# Designing a minibinder for a DUF6916 protein

Our target was a bacterial DUF6916 domain-containing protein.

Target sequence: MALSESGDKVLETCTAETFQPLLDDLFTVAAGAGLGVPLRLVQVSRAQGSPAGGRAPFRLLFLGPLAPVLPQRTYPFSHPALEPFSIFIVPLGPSDGGMRYEAVFS

Starting binder: EDKILEFLKLFIKVLKSKPGGKNQMSEEAFDELVDFLEKELGFSEERASRVVREFLFYAGEEGLKDPSKENYETAKDFIENF

The two are predicted to dock like this:
């Protein structure tokens, strides 16, 4: 099945509640050339208040290995409970013995 | 002063152009905003990235949809304090 924009239904519908039950789970990030990098979901944060004509903003914080560092980019993520999806992540630098990454959904 | 308004206008343009139904902006749009802050306001890459990410998180709460005076002051506060 081709990974088209219609195949990104997770990004069209996801909220903080999509990810909250997956806290502390490992996601597999496809970093190219068959390389899968494990990122652990360590924080789900949501904005306070009601959505202004849409979904409430939220952010996800992931912790991955110190190496390799995933450059800022959109990557395919997988988790057994979700359909495949791609999200944009930004490396924040080392912390807690790993590399932190953030994804912001607005 | 004028640079803050320019950033706000760029940000609003990018929000309106988000791909169909998705709740993240494109890599290219994110990079354009970061590049603006770096080149026009002299921010480090890390600070520029942080400001853009905070703006994205904030935008859903107040709906920064136009360059009104209120939205300008909000943008100024983020840019100057983050």
């Amino acid at each position: 099945m081709a990974l088209s924009e219609s195949g990104d239904k997770v990004l069209e519908t996801c909220t903080a509640e999509t990810f909250q039950p997956l806290l502390d789970d490992l996601f597999t990030v496809a970093a190219g050339a068959g390389l899968g990098v494990p990122l652990r979901l360590v924080q789900v944060s949501r904005a306070q208040g009601s959505p202004a004509g849409g979904r409430a903003p939220f952010r996800l914080l992931f912790l991955g290995p110190l190496a390799p560092v995933l450059p800022q980019r959109t990557y395919p993520f997988s988790h057994p409970a979700l359909e495949p999806f791609s999200i944009f992540i930004v490396p924040l630098g080392p912390s807690d013995g790993g590399m932190r990454y953030e994804a912001v959904f607005s | 002063e004028d640079k803050i308004l320019e950033f706000l206008k760029l940000f609003i343009k990018v929000l309106k152009s988000k791909p169909g139904g998705k709740n993240q902006m494109s890599e290219e749009a994110f990079d354009e905003l970061v590049d603006f802050l770096e080149k026009e306001l002299g921010f480090s890459e890390e600070r520029a990235s942080r400001v853009v990410r905070e703006f994205l998180f904030y935008a859903g709460e107040e709906g920064l949809k136009d360059p009104s005076k209120e939205n300008y002051e909000t943008a100024k506060d983020f840019i100057e304090n983050f």

Every structure and outcome here reflects how a prediction model saw the interface, and none was measured in a lab.

## E27N + R53L + E54D + L56K

In the starting binder, Glu27 lay against target Arg73 and Phe88 and hydrogen-bonded to Thr74. Binder Arg53 covered target Val90 and Val104 and formed a salt bridge with Glu102. Binder Glu54 paired with target Arg59, and binder Leu56 touched target Ser106.

This variant was far less likely to bind, by the model, which could not place it reliably. Disturbing both salt bridges may have been costly, but no single swap could be blamed.

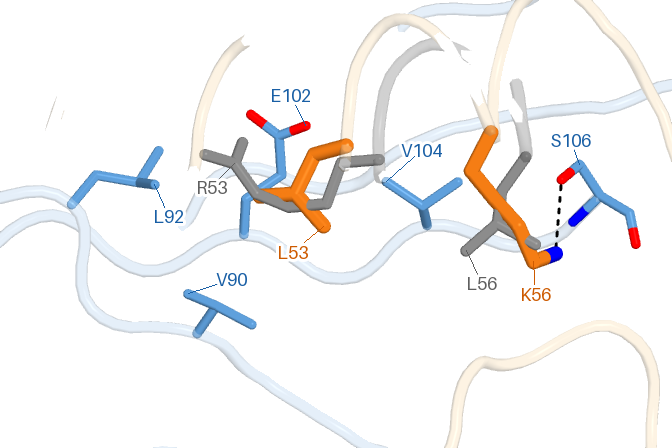
R53L and L56K near target Val90, Glu102, Val104 and Ser106, with old side chains gray, new ones orange and target residues blue. Throughout, dashed lines are the polar contacts of just the one model drawn; some don't hold up in repeat predictions, and the text doesn't count them.

## N23P + F30H

Binder Asn23 hydrogen-bonded to the target backbone at Leu11, Cys14 and Ser106, while binder Phe30 rested on target Gln72, Phe88 and Val90.

The pair was predicted to impair binding severely, and no trustworthy pose emerged. Proline lacks both a backbone NH and asparagine's side-chain amide, and histidine is more polar than phenylalanine, so either could have done the harm.

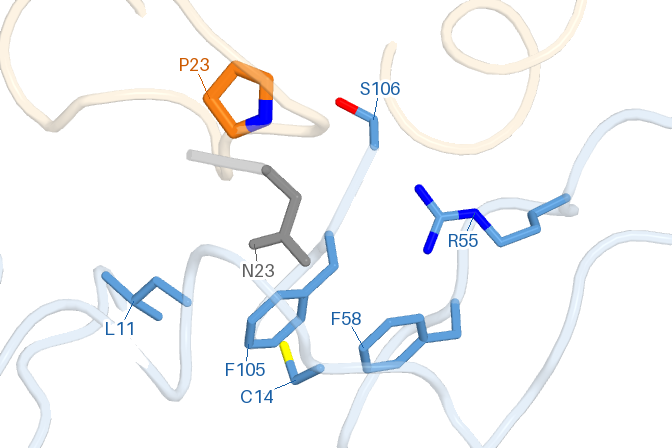
N23P beside target Leu11, Cys14, Arg55, Phe105 and Ser106.

## F57W

Binder Phe57 nestled among target Arg46, Ala47, Pro57, Phe58 and Arg59.

Tryptophan was inferior by the score. It touched the same residues, so the contacts did not explain the drop, though the larger ring may have fitted less comfortably.

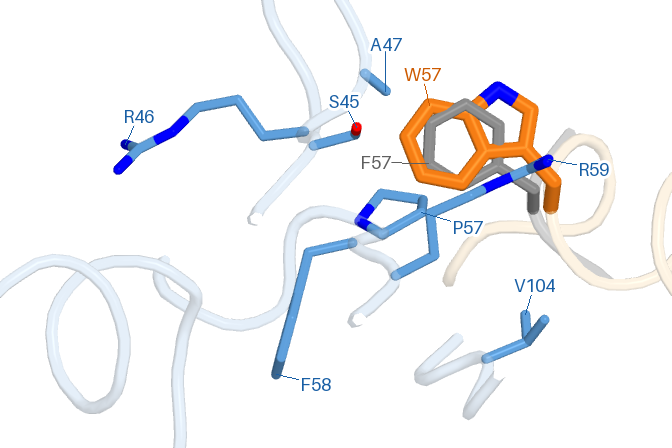
F57W among target Arg46, Ala47, Pro57, Phe58 and Arg59.

## M25I + E46L + A59L + E61N

None of these four binder residues had a steady contact with the target.

Together the swaps were predicted to improve binding, and this variant became the running best. Only Asn61 found a partner, target Pro51. That contact may have helped, as might shedding negative charge or firming up the binder's fold; we could not separate them.

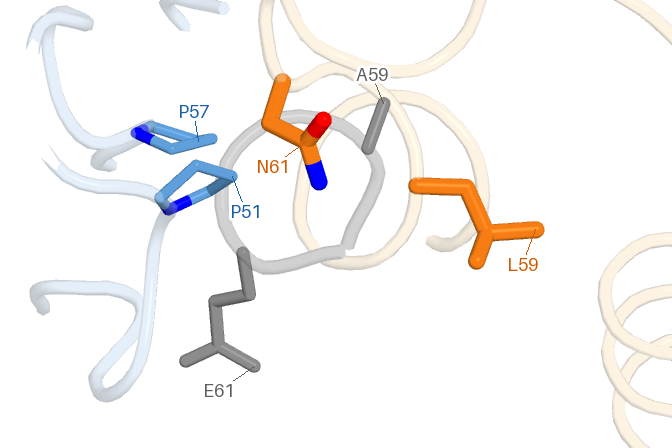
E61N and A59L near target Pro51 and Pro57, with the old binder laid onto the new pose.

## K18F

Binder Lys18 hydrogen-bonded to the backbone of target Ser106, but also sat close to the positive charge of target Arg55.

The variant was predicted to bind more tightly, and we carried it forward. Phe18 leaned against target Ser106, and the backbone of binder Gly21 gained a hydrogen bond to target Arg55. Relief of charge repulsion probably outweighed the hydrogen bonds lost, which included binder Asn23's side-chain bond to target Leu11 and one from binder Glu27 to target Thr74.

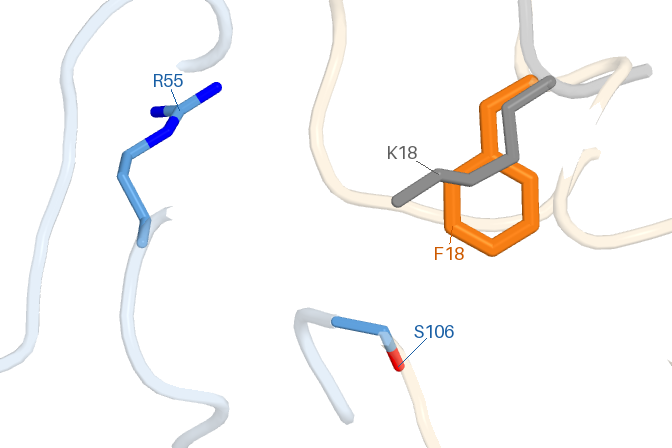
K18F next to target Arg55 and Ser106.

## D31Y + E54Y + L56Y + N61Y

Binder Asp31 hydrogen-bonded to target Gln72, Glu54 paired with target Arg59, and Asn61 touched target Pro51. Binder Leu56 now lay on target Val104, its backbone bonded to Ser106.

The tyrosines were predicted to be highly damaging, leaving the model unsure where the binder sat. So much added bulk, with a salt bridge removed, was plausibly more than the surface could accommodate.

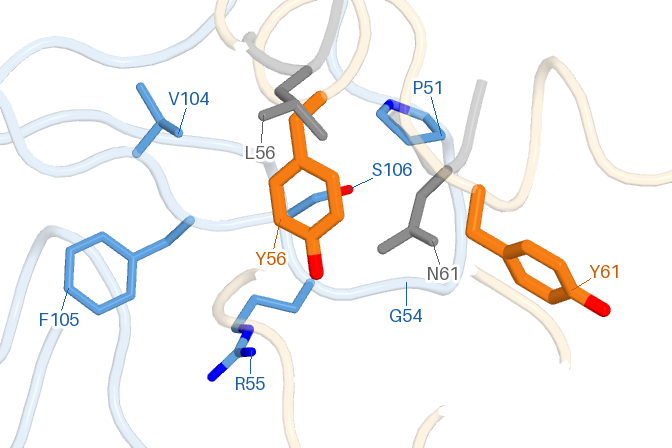
L56Y and N61Y near target Pro51, Arg55, Val104 and Ser106.

## N71E

Asn71, in the binder's fourth helix, had no lasting contact with the target.

Glutamate made the design less likely to bind, by the model. It found no partner either, so the contacts offered no explanation.

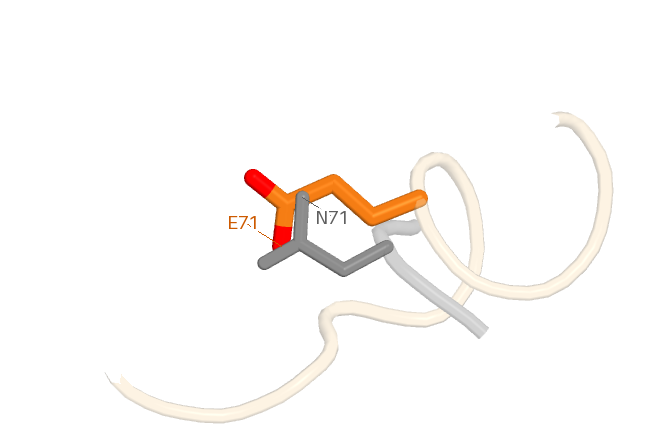
N71E, with no target residue close enough to be drawn.

## L56I + F57I

Binder Leu56 met target Val104 and Ser106, and binder Phe57 spanned target Ser45 to Ala47 and Pro57 to Arg59.

This variant was predicted to bind much more weakly. Ile56 kept only target Val104, while Ile57 reached just Pro57, Phe58 and Val104. Binder Phe18 and Gly21 also lost their contacts. Isoleucine branches close to the backbone, which suits helices less well, and it probably could not fill the ring's space.

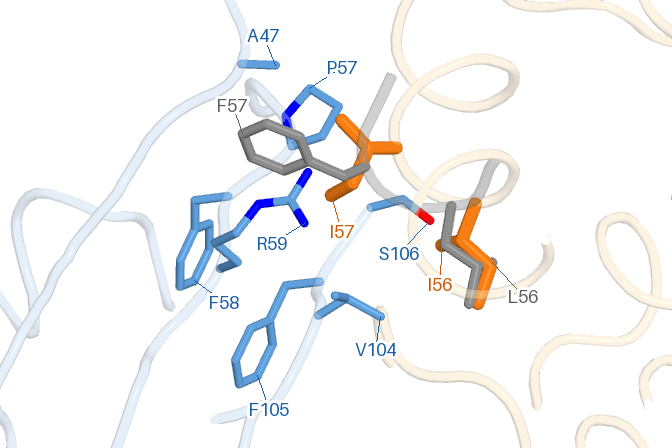
F57I and L56I beside target Pro57, Phe58, Arg59, Val104 and Ser106.

## F18K + G21N + G60R + N61L

Binder Phe18 touched target Ser106, Gly21 bonded to target Arg55, Gly60 grazed target Pro57 and Ser106, and Asn61 met target Pro51.

The combination was inferior to the running best by the score. Lys18 held nothing steadily, while Asn21, Arg60 and Leu61 reached target Leu11, Ser106 and Pro57, respectively. Some earlier hydrogen bonds returned, but binder Asn23 lost target Cys14 and Phe105. Adding positive charge near target Arg55 may have contributed.

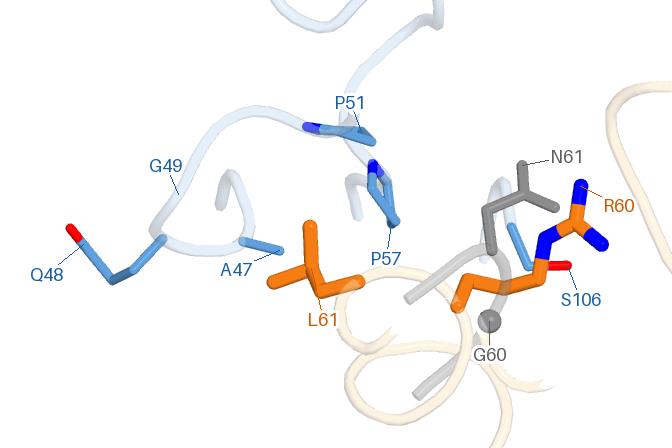
N61L and G60R near target Pro51, Pro57 and Ser106, with the old binder laid onto the new pose.

## E27Q + L56W

Binder Glu27 lay against target Arg73 and Phe88 and bonded to the Thr74 backbone. Binder Leu56 contacted target Val104 and Ser106.

The model judged this variant far less likely to bind. Gln27 lost the bond to target Thr74, and Trp56 left target Val104 while keeping Ser106. Binder Phe18, Gly21 and Lys22 all lost contacts, perhaps because the bulky ring displaced their loop.

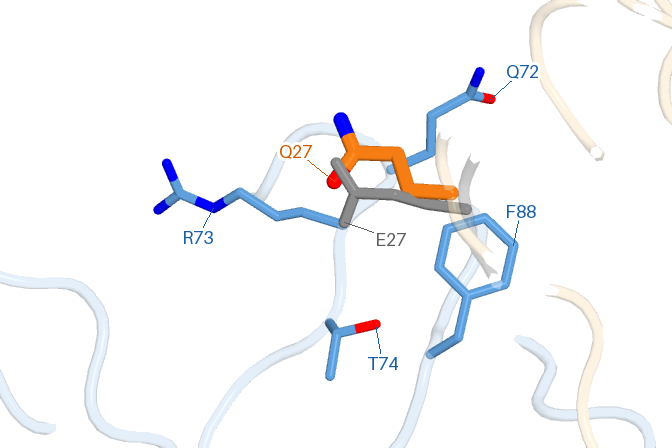
E27Q beside target Gln72, Arg73, Thr74 and Phe88.

## D31N + F78I

Binder Asp31 hydrogen-bonded to target Gln72, while Phe78, in the binder's fourth helix, made no steady target contact.

These swaps were predicted to be advantageous, and both joined the running best. Asn31 kept the bond, so a charge appeared unnecessary there. Ile78 stayed off the target, and binder Phe57 lost its contact with target Pro57. Nothing in the contacts accounted for the gain.

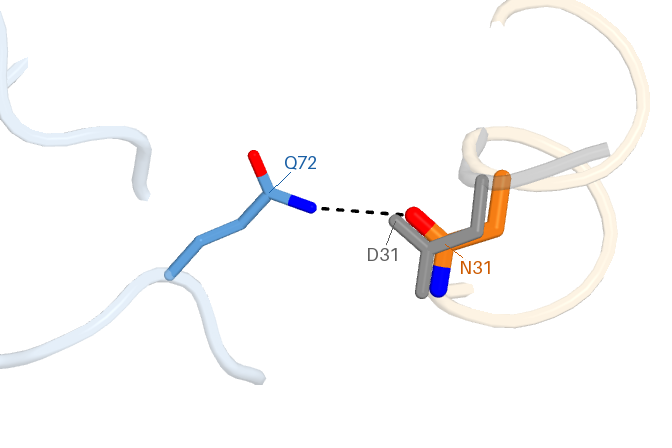
D31N next to target Gln72.

## S49N

Binder Ser49 only brushed target Gln72 and Val90.

Asparagine was predicted to be tolerated, with no clear change, and was not kept. It hydrogen-bonded to target Gln72, and binder Asn61 reached target Pro57, but binder Gly21 lost its bond to target Arg55. Gains and loss may have cancelled.

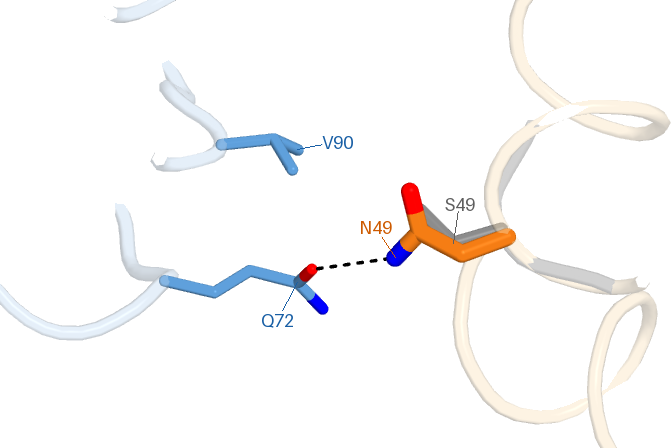
S49N near target Gln72 and Val90.

## G21Y + N23L

Binder Gly21 bonded to target Arg55. Binder Asn23 bonded to the backbone of target Leu11, Cys14 and Ser106 and lay against Arg55 and Phe105.

Predicted binding was greatly impaired. Tyr21 merely skimmed target Leu11 and Glu12. Leu23 still nestled into the site, but of its hydrogen bonds only the one to target Ser106 survived. The loop probably depended on glycine's flexibility, asparagine's amide, or both.

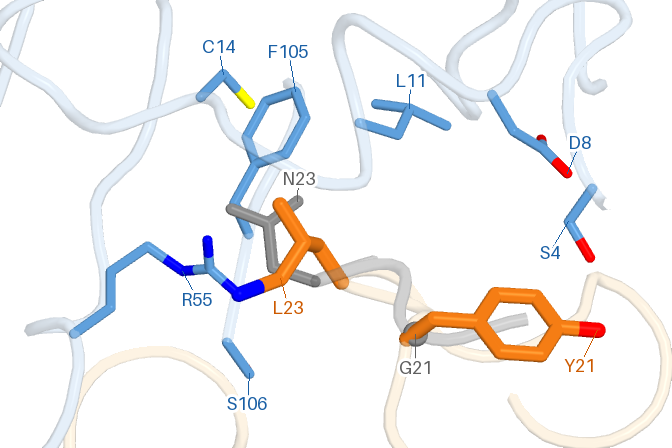
N23L and G21Y near target Leu11, Cys14, Arg55, Phe105 and Ser106.

## E27Q

Here we saw this swap alone, with binder Glu27 resting against target Arg73 and Phe88.

The variant was predicted to bind more weakly. Gln27 kept both neighbors, although binder Phe18 and Gly21 lost their contacts. Since glutamine is nearly the same shape, a reasonable inference is that the negative charge mattered beside target Arg73.

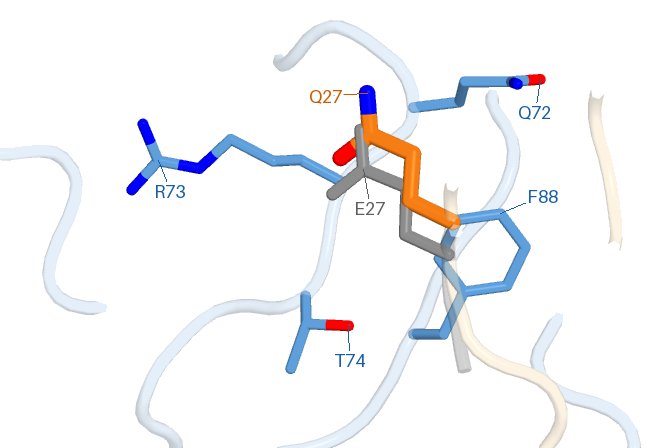
E27Q alongside target Arg73, Thr74 and Phe88.

## Q24A + E45P + E54Y + N61S

Binder Gln24 sat among target Ile87, Phe88 and Phe105, hydrogen-bonding to the backbone of Phe88 and Val104. Binder Glu54 paired with target Arg59, Asn61 touched target Pro51, and Glu45 had no steady partner.

The result was far inferior by the score. Ala24 retained only target Phe105, and the other new residues held nothing. Losing the glutamine's bonds and the salt bridge probably hurt, and proline may have disturbed the binder's third helix.

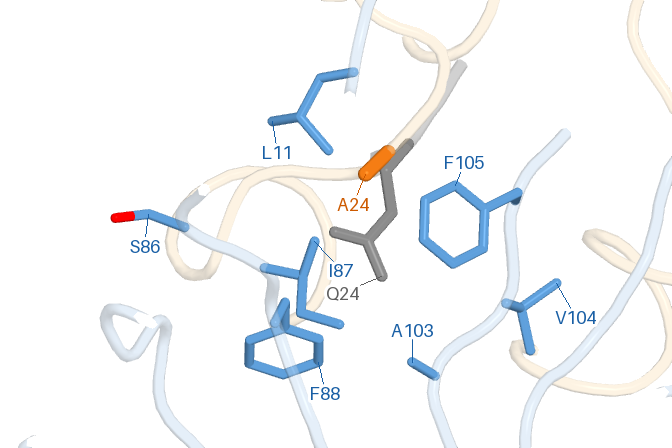
Q24A among target Ile87, Phe88, Val104 and Phe105.

## I25K + N61R

Binder Ile25 lightly touched target Phe88, and binder Asn61 lay against target Pro51.

This pair was predicted to be very damaging. Lys25 made no steady contact, Arg61 stayed on target Pro51, and binder Phe18, Gly21 and Lys22 lost contacts. Extra positive charge may have suited this arginine-rich surface poorly.

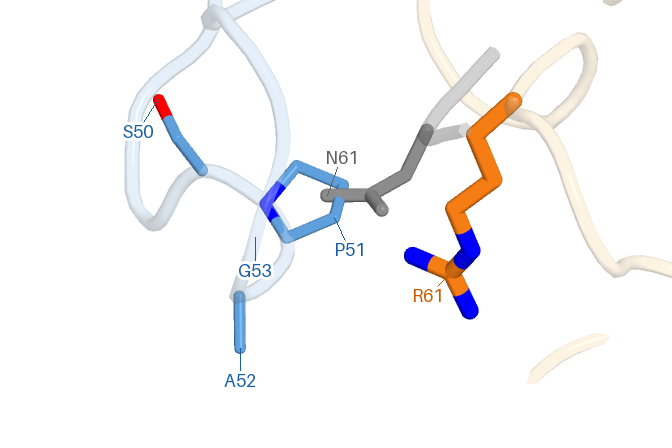
N61R beside target Ser50, Pro51, Ala52 and Gly53.

## L15Q + F18S + K22Y + L56F

Binder Leu15 grazed target Ser106, which Phe18 also touched. Binder Lys22 lay along target Gly7 and Leu11, and Leu56 met target Val104 and Ser106.

Binding was predicted to be much weaker. Gln15 and Ser18 held nothing, while Tyr22 and Phe56 made only glancing contacts. Binder Gly21 and Asn23 lost hydrogen bonds, suggesting that their loop had slipped despite gains at binder Ile25 and Glu27.

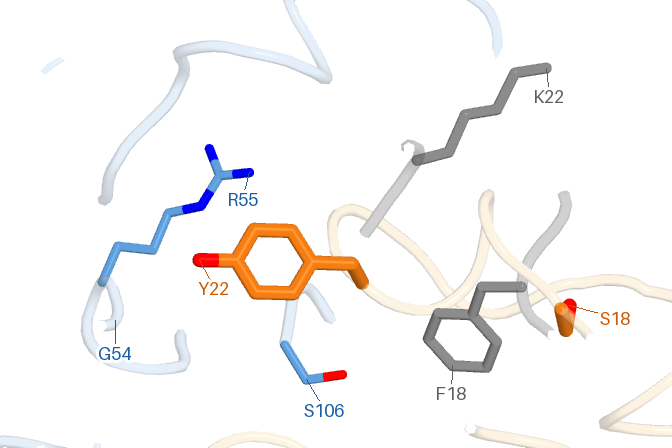
K22Y and F18S near target Gly54, Arg55 and Ser106, with the old binder laid onto the new pose.

## N61V + E62S

Binder Asn61 and Glu62 touched a target loop at Pro51 and Gly54, respectively.

The variant was less likely to bind, by the model. Val61 reached both target Pro51 and Pro57, but Ser62 lost its contact, and binder Gly21 and Asn23 lost backbone bonds. Removing a negative charge near target Arg55 may have played a part.

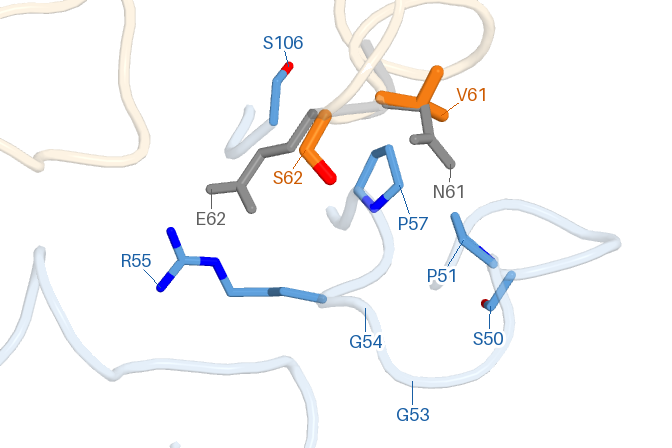
N61V and E62S near target Pro51, Gly54, Arg55 and Pro57.

## What this target wants

The overall best carried K18F + M25I + D31N + E46L + A59L + E61N + F78I. It was far superior to the start by the score, with a confidently predicted interface.

Final binder: EDKILEFLKLFIKVLKSFPGGKNQISEEAFNELVDFLEKELGFSELRASRVVREFLFYLGNEGLKDPSKENYETAKDIIENF

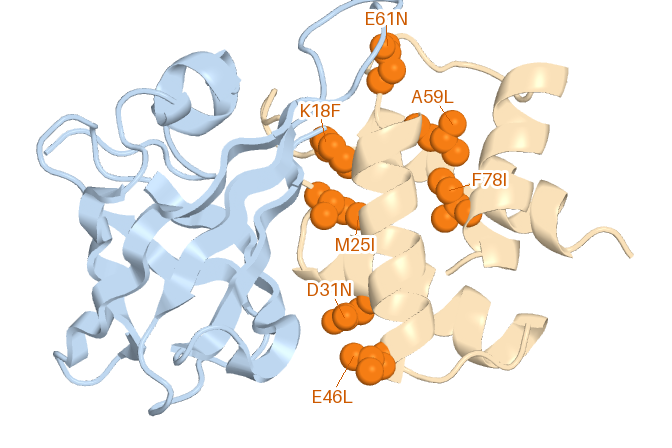
The whole final complex, with the target pale blue, the binder pale orange and side chains that differ from the start as orange spheres.

The predictions favored a binder loop that gripped the target's backbone through the amides of Asn23 and Gln24, supported by Gly21 and Lys22. At binder position 18, they preferred phenylalanine to lysine near target Arg55.

On the binder's helices, they favored Phe30 over target Phe88 and Val90, Leu56 on target Val104, and Phe57, rather than tryptophan, between target Arg46 and Arg59. Complementary charges completed the pattern: binder Glu27 by target Arg73, Arg53 with target Glu102, and Glu54 with target Arg59. At the edges, neutral Asn31 and Asn61 served well.

The predictions argued against aromatic or branched-at-the-base replacements for binder Leu56, added positive charge near the target's arginines, and stripping the loop of its hydrogen bonds. Only K18F, F57W and E27Q isolated these preferences; the rest were inferred from contacts and combined swaps.